The target was the peptidase A2 domain-containing protein of Phellinidium pouzarii.

Target sequence: MRIPVQVKVYGQTVLSNALIDSGAEGKFIDSKFVTKHRIPVRKLVKPIPVHNVDGTPNQNGTITHYTLRPLLFGNKLTMAFLLVTSLGKEDIILGLPWLKQRNPLINWKEGTISIR

Starting nanobody, numbered sequentially along the chain: QVQLVESGGGSVQAGGSLRLSCAASGVTSKDFLIGWFRQAPGKQREFVAAIYTAEGATYYADSVKGRFTITRDNAKNTMYLQMDSLKPEDTAVYYCNAEVFEDFEPPHDYWGQGTQVTVSS

The predicted pose of the binder on its target:
Amino acid sequence: MRIPVQVKVYGQTVLSNALIDSGAEGKFIDSKFVTKHRIPVRKLVKPIPVHNVDGTPNQNGTITHYTLRPLLFGNKLTMAFLLVTSLGKEDIILGLPWLKQRNPLINWKEGTISIR
Amino acid sequence: QVQLVESGGGSVQAGGSLRLSCAASGVTSKDFLIGWFRQAPGKQREFVAAIYTAEGATYYADSVKGRFTITRDNAKNTMYLQMDSLKPEDTAVYYCNAEVFEDFEPPHDYWGQGTQVTVSS
Repeated sequence: MRIPVQVKVYGQTVLSNALIDSGAEGKFIDSKFVTKHRIPVRKLVKPIPVHNVDGTPNQNGTITHYTLRPLLFGNKLTMAFLLVTSLGKEDIILGLPWLKQRNPLINWKEGTISIR
Repeated sequence: QVQLVESGGGSVQAGGSLRLSCAASGVTSKDFLIGWFRQAPGKQREFVAAIYTAEGATYYADSVKGRFTITRDNAKNTMYLQMDSLKPEDTAVYYCNAEVFEDFEPPHDYWGQGTQVTVSS
């Protein structure tokens, strides 16, 4: 499920979509998307190693940066902590930690999400 | 612990103005999003305006742009919402909200009790 999101950057708005993926163990933003839109990032105190499903090191290596951004989902503005890494074709992935934190109402028939 | 206390609600005729205040206590982080949501009877709570304090940036819902102004007095740790050119559709309970980020933990979400704004035709 992909949902529309507005990423707030220094008083400006970047339109995007977030992939909701309960199989993901984190909250992520694509590094190319960050660079393209000049999204401010901060350095992690402890870099996070990235591994493929098979246990081999991921080609992205180690996650070293994050961003803290206001995200607007319909009529709800909320802060999101997002780890910067390469996501291929996705701009933003909101995984299980985000689902646990927000416990959103999901309408599978309409393909909509309501953040509480 | 964070506490948010709203004031300034009331009744006004269309075209009038009101100023809401939100006094915040217990916030120690530089990284928080503080602002206003509103909920009219039978409707979902909706975003109105907010300030991201780390950047000083302000954000407004499209329905209030140009009519509402959010400001913050850092010395008093108080946020204000100046509401001008009020319309009957602005009638709602207005809630102060803060999302506070501390280190690498999920943001903590805090709400005030709400203040009623009523705009008569």

All structures and effects described here came from computation, and none was measured experimentally.

## Round 1: E55V/T58D/Y59F

The CDR2 swaps E55V/T58D/Y59F were predicted to diminish binding greatly. In the starting nanobody, E55 formed a salt bridge with target R69, Y59 hydrogen-bonded to the backbone of target G11, and T58 had no steady partner. Removing the carboxylate and the tyrosine hydroxyl plausibly cost those polar links, but the variant could not be placed reliably on the target.

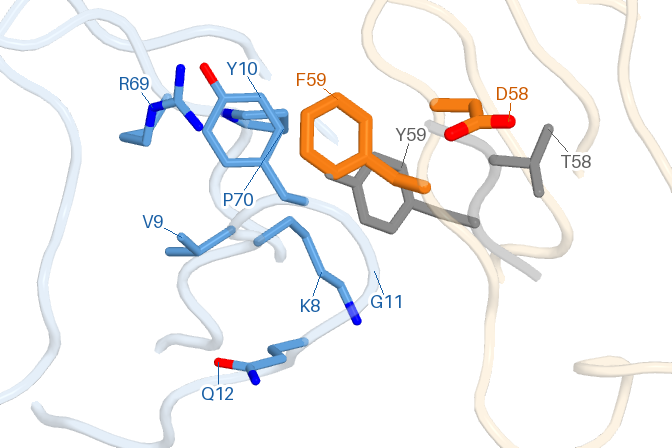
Y59F and T58D near target K8, Y10 and G11, with old side chains in gray, new ones in orange and target residues in blue. Throughout, dashed lines are the polar contacts of just the one model drawn; a bond that most other predictions lack is treated as absent in the text.

## Round 2: A54L/Y59R/D103E

A54L/Y59R/D103E gave a far poorer predicted binder than the start. A54 had only grazed target R42 and D103 had no lasting contact, whereas Y59 lay against target K8. An arginine beside that lysine might be repelled, although no dependable model emerged to show it.

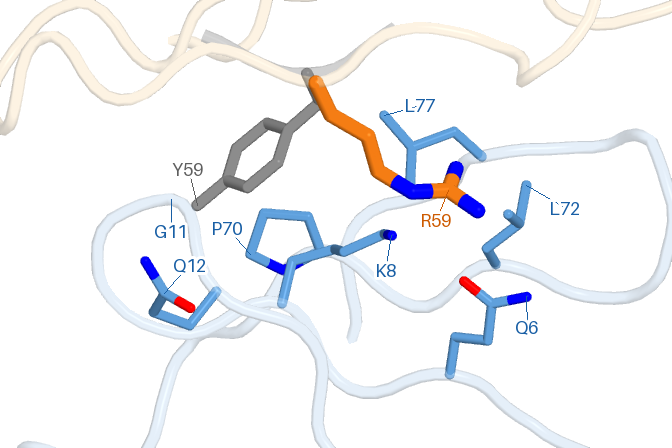
Y59R, laid onto the earlier design's pose, near target K8, G11 and Q12.

## Round 3: D31F/A54Q/F104W

With D31F/A54Q/F104W, the nanobody was predicted to bind much more weakly. D31 in CDR1 had paired with target R42, a salt bridge that phenylalanine cannot form. F104 in CDR3 had rested on target L44 and F81, where tryptophan would need more room. The new complex was too uncertain to distinguish these explanations.

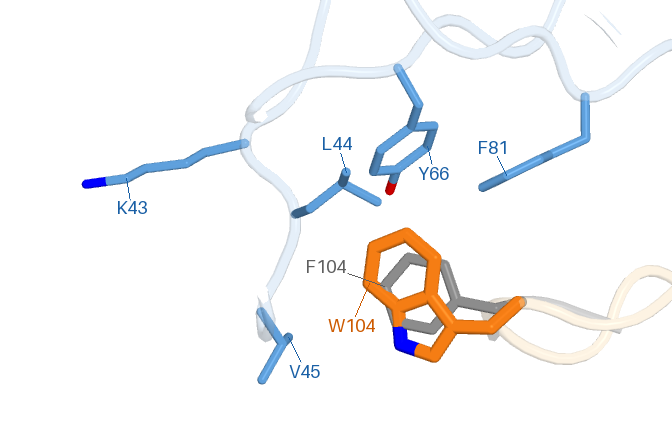
F104W beside target L44, Y66 and F81.

## Round 4: E99Q

The single CDR3 swap E99Q was predicted to boost binding, and this variant became the incumbent. E99 had formed a salt bridge with target R102 and hydrogen bonds to target T78 and the M79 backbone. Q99 gave up the bridge and the T78 bond, but bonded to the backbone of target L77 as well as M79. An amide can both donate and accept hydrogen bonds, which probably suited this strand better than a carboxylate that only accepts.

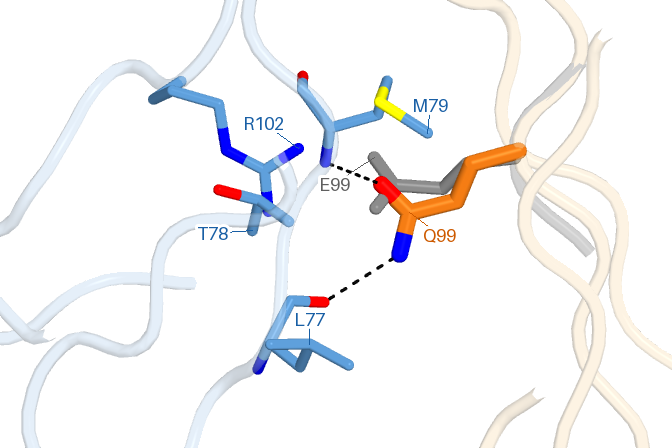
E99Q with target L77, T78, M79 and R102.

## Round 5: F32P/Y59Q/F101Y

F32P/Y59Q/F101Y was a much poorer predicted binder than the new incumbent, and its placement was unresolved. The swaps removed the ring lying on target K8 and G11 and added a hydroxyl where F101 met the nonpolar target L68 and F81. F32 had no steady contact, but proline could have distorted CDR1.

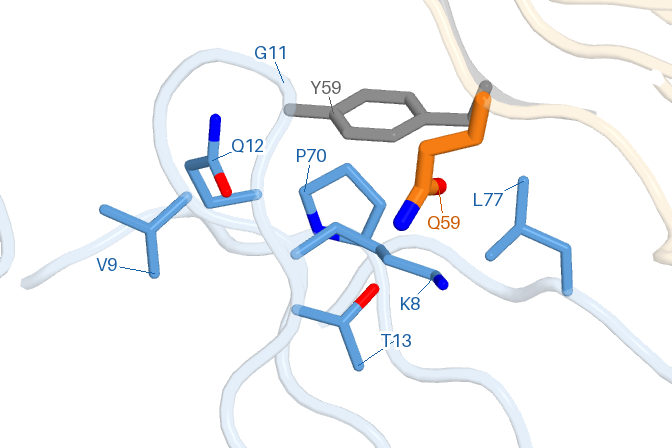
Y59Q, superimposed on the earlier design's pose, near target K8 and G11.

## Round 6: L33I

L33I in CDR1 was predicted to diminish binding. Isoleucine touched target P70, L77 and M79 just as leucine had, so the contacts did not explain the loss. Branching closer to the backbone may have fitted this hydrophobic patch less well.

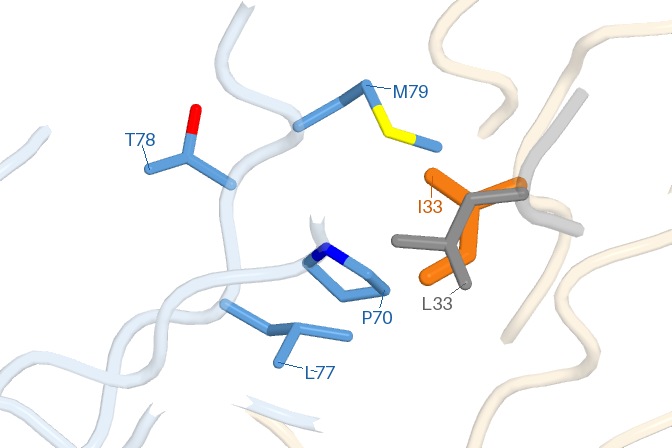
L33I against target P70, L77 and M79.

## Round 7: T58I/Y59R/P106R

The T58I/Y59R/P106R variant was predicted to bind far more weakly. R59 lost tyrosine's hydrogen bond to the target G11 backbone and brought its positive charge close to target K8. In CDR3, R106 gave up proline's contact with target Q101, while I58 stayed uninvolved. Charge repulsion was a likely contributor, though it was not tested alone.

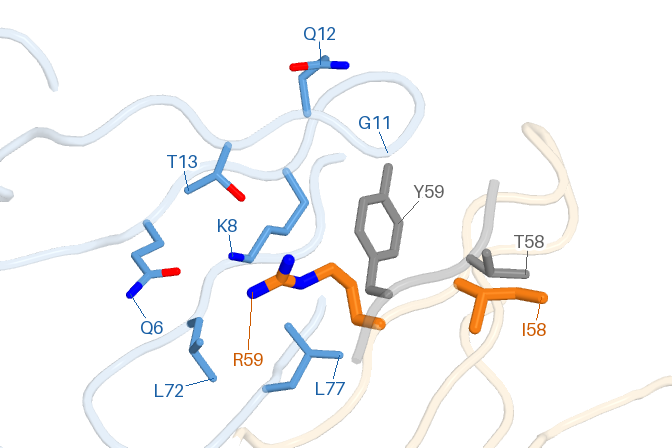
Y59R and T58I near target K8, G11 and Q12.

## Round 8: L33Y/A57Q/D109S

L33Y/A57Q/D109S was predicted to diminish binding sharply and yielded no trustworthy complex. Larger side chains may have crowded the sites of L33, against target P70, L77 and M79, and of A57, against target Y10. Serine also could not maintain the salt bridge between the incumbent's D109 and target R102.

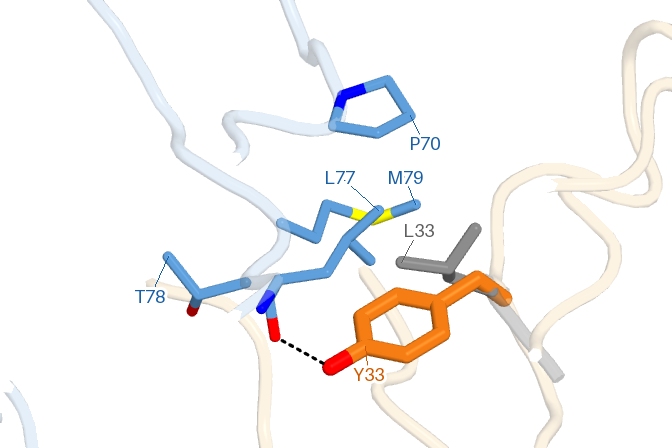
L33Y beside target P70, L77 and M79.

## Round 9: D31S/E55I/F104V

D31S/E55I/F104V made a far poorer predicted binder, with no reliable binding geometry. F104 had no steady contact in the incumbent, whereas D31 and E55 paired with target R42 and R69, respectively. Loss of these complementary charges was therefore the likelier cause.

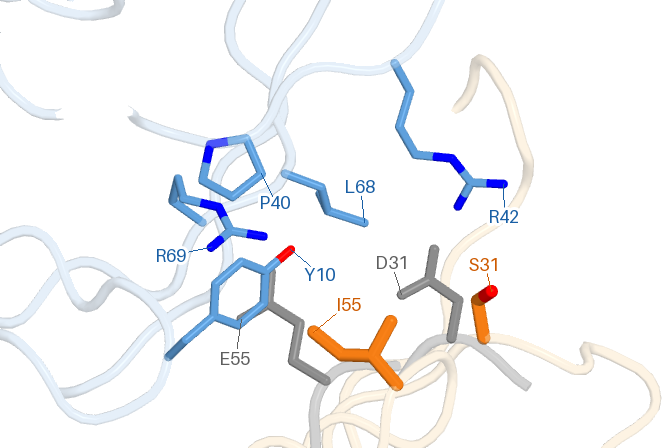
E55I and D31S with target Y10, R42, L68 and R69.

## Round 10: Q99L

With Q99L alone, the nanobody was predicted to bind much more weakly. Leucine touched target M79, but its side chain could not hydrogen-bond to the strand. The binder shifted, and its Y52, A57 and D109 lost their links to target R42, Y10 and R102, respectively. This suggested that glutamine's bonds helped to align the whole interface.

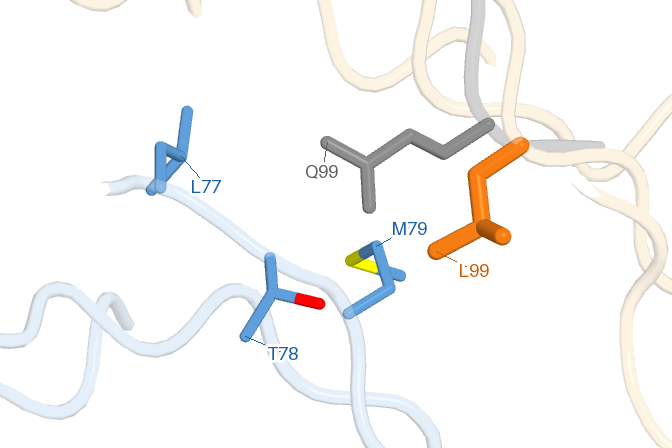
Q99L beside target L77, T78 and M79.

## Round 11: P106W

P106W left predicted binding about the same and was not kept. Tryptophan preserved the contact with target Q101 and reached target P97, while the binder's E105 backbone gained a hydrogen bond to target K27. The added contacts brought no evident benefit.

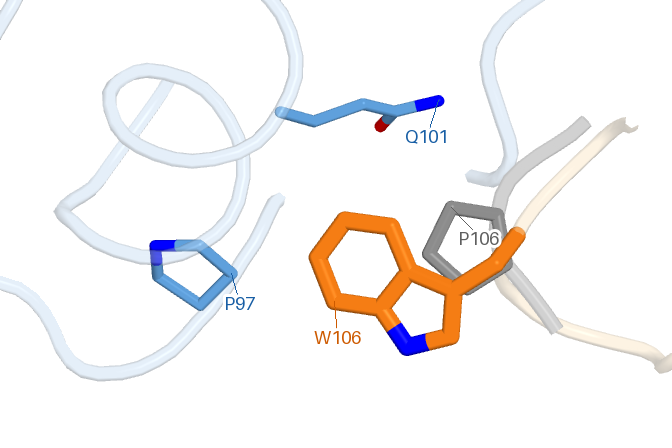
P106W with target P97 and Q101.

## Round 12: D31G/Y52G/Q99K

D31G/Y52G/Q99K was predicted to diminish binding severely. The glycines removed D31's salt bridge to target R42 and the Y52 side chain, which had bonded to that arginine and covered target P70 and M79. Lysine replaced the amide that engaged the target strand. The variant had no credible placement, and any of these swaps could have been responsible.

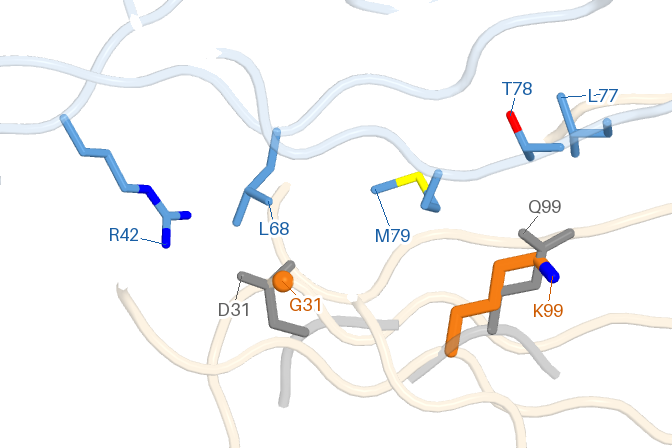
Q99K and D31G with target R42, L68, L77 and M79.

## Round 13: H108Y

H108Y in CDR3 made no appreciable difference to predicted binding, and the incumbent stood. Neither histidine nor tyrosine held a steady contact with the target, which probably explained the tolerance.

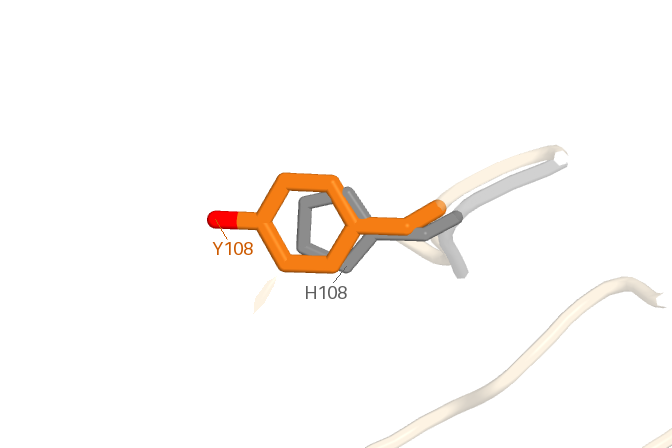
H108Y, with no target residue close enough to be drawn.

## Round 14: Y59S

Y59S produced a poorer predicted binder. Serine only brushed target K8 and lost both the packing and the backbone hydrogen bond at target G11. The binder's L33 also lost touch with target M79, and Y52 lost its bond to target R42. This isolated swap suggested that the site needed tyrosine's ring and reach, which a hydroxyl on a short side chain could not replace.

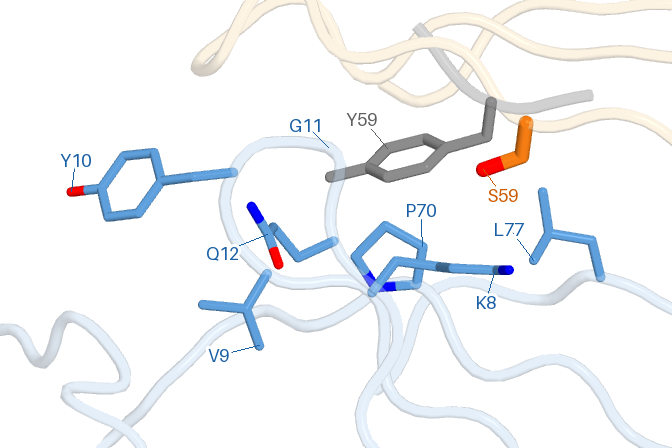
Y59S near target K8, Y10 and G11.

## Round 15: S29Y/F104P/P107K

S29Y/F104P/P107K was predicted to bind about as tightly as the incumbent and was set aside. Y29 found no steady partner, and P104 just grazed target F81. Where P107 had leaned on target M79, K107 hydrogen-bonded to that residue's backbone and to target T78. Its charge lay near target R102, however, perhaps cancelling the gain.

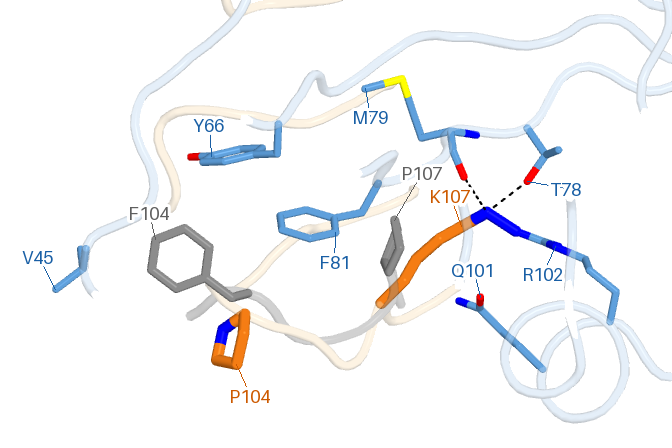
P107K and F104P with target T78, M79, F81 and R102.

## Round 16: D103R/E105P/P106D

The CDR3 variant D103R/E105P/P106D was predicted to bind more tightly and became the incumbent. Unlike E105, which had no steady contact, P105 rested on target F81 and hydrogen-bonded through its backbone to target K27. D106 added a salt bridge to that lysine and kept the contact with target Q101, while position 103 remained unengaged. A stiffer loop presenting an acid to the lysine could explain the gain, but no swap was tested separately.

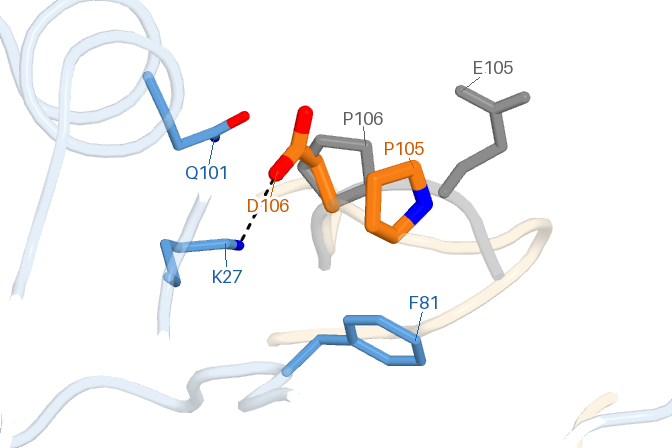
P106D and E105P with target K27, F81 and Q101.

## Round 17: E102P/F104P/P107L

E102P/F104P/P107L left predicted binding essentially unchanged and was not adopted. Position 102 stayed clear of the interface, P104 met target Y66, L68 and F81 as phenylalanine had, and L107 lay on target M79 and Q101. The binder's D106 lost its salt bridge to target K27 while E55 gained a bond to the target Y10 backbone, possibly an even trade.

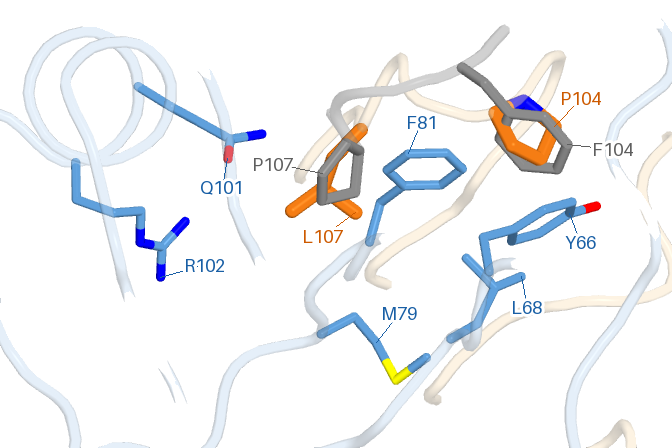
F104P and P107L with target Y66, L68, M79, F81 and Q101.

## What the predictions favored

The best design carried E99Q/D103R/E105P/P106D and was a far better predicted binder than the start.

Final sequence: QVQLVESGGGSVQAGGSLRLSCAASGVTSKDFLIGWFRQAPGKQREFVAAIYTAEGATYYADSVKGRFTITRDNAKNTMYLQMDSLKPEDTAVYYCNAQVFERFPDPHDYWGQGTQVTVSS

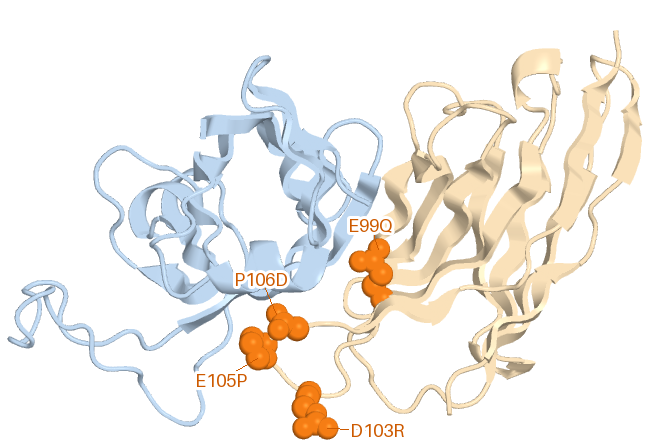
The whole final complex, with the target in pale blue, the binder in pale orange and the side chains changed from the start as orange spheres.

The clearest preferences came from single swaps. The predictions favored glutamine at binder position 99 to bond with the backbone of target L77 and M79, leucine at 33 on the adjoining hydrophobic patch, and tyrosine at 59 against target K8 and G11. Combined swaps gave less direct support to acids at 31, 55, 106 and 109, facing target R42, R69, K27 and R102, respectively. The same held for proline at 105 and for aromatic rings at 52 and 101 over nonpolar target surface.

The changes to avoid were replacing the amide at 99, moving the branch point at 33 and shortening the side chain at 59. Placing a positive charge beside target K8 or removing the acids that faced its arginines also appeared costly. Binder positions 104, 107 and 108 were more forgiving, but extra contacts from this part of CDR3 did not always improve predicted binding.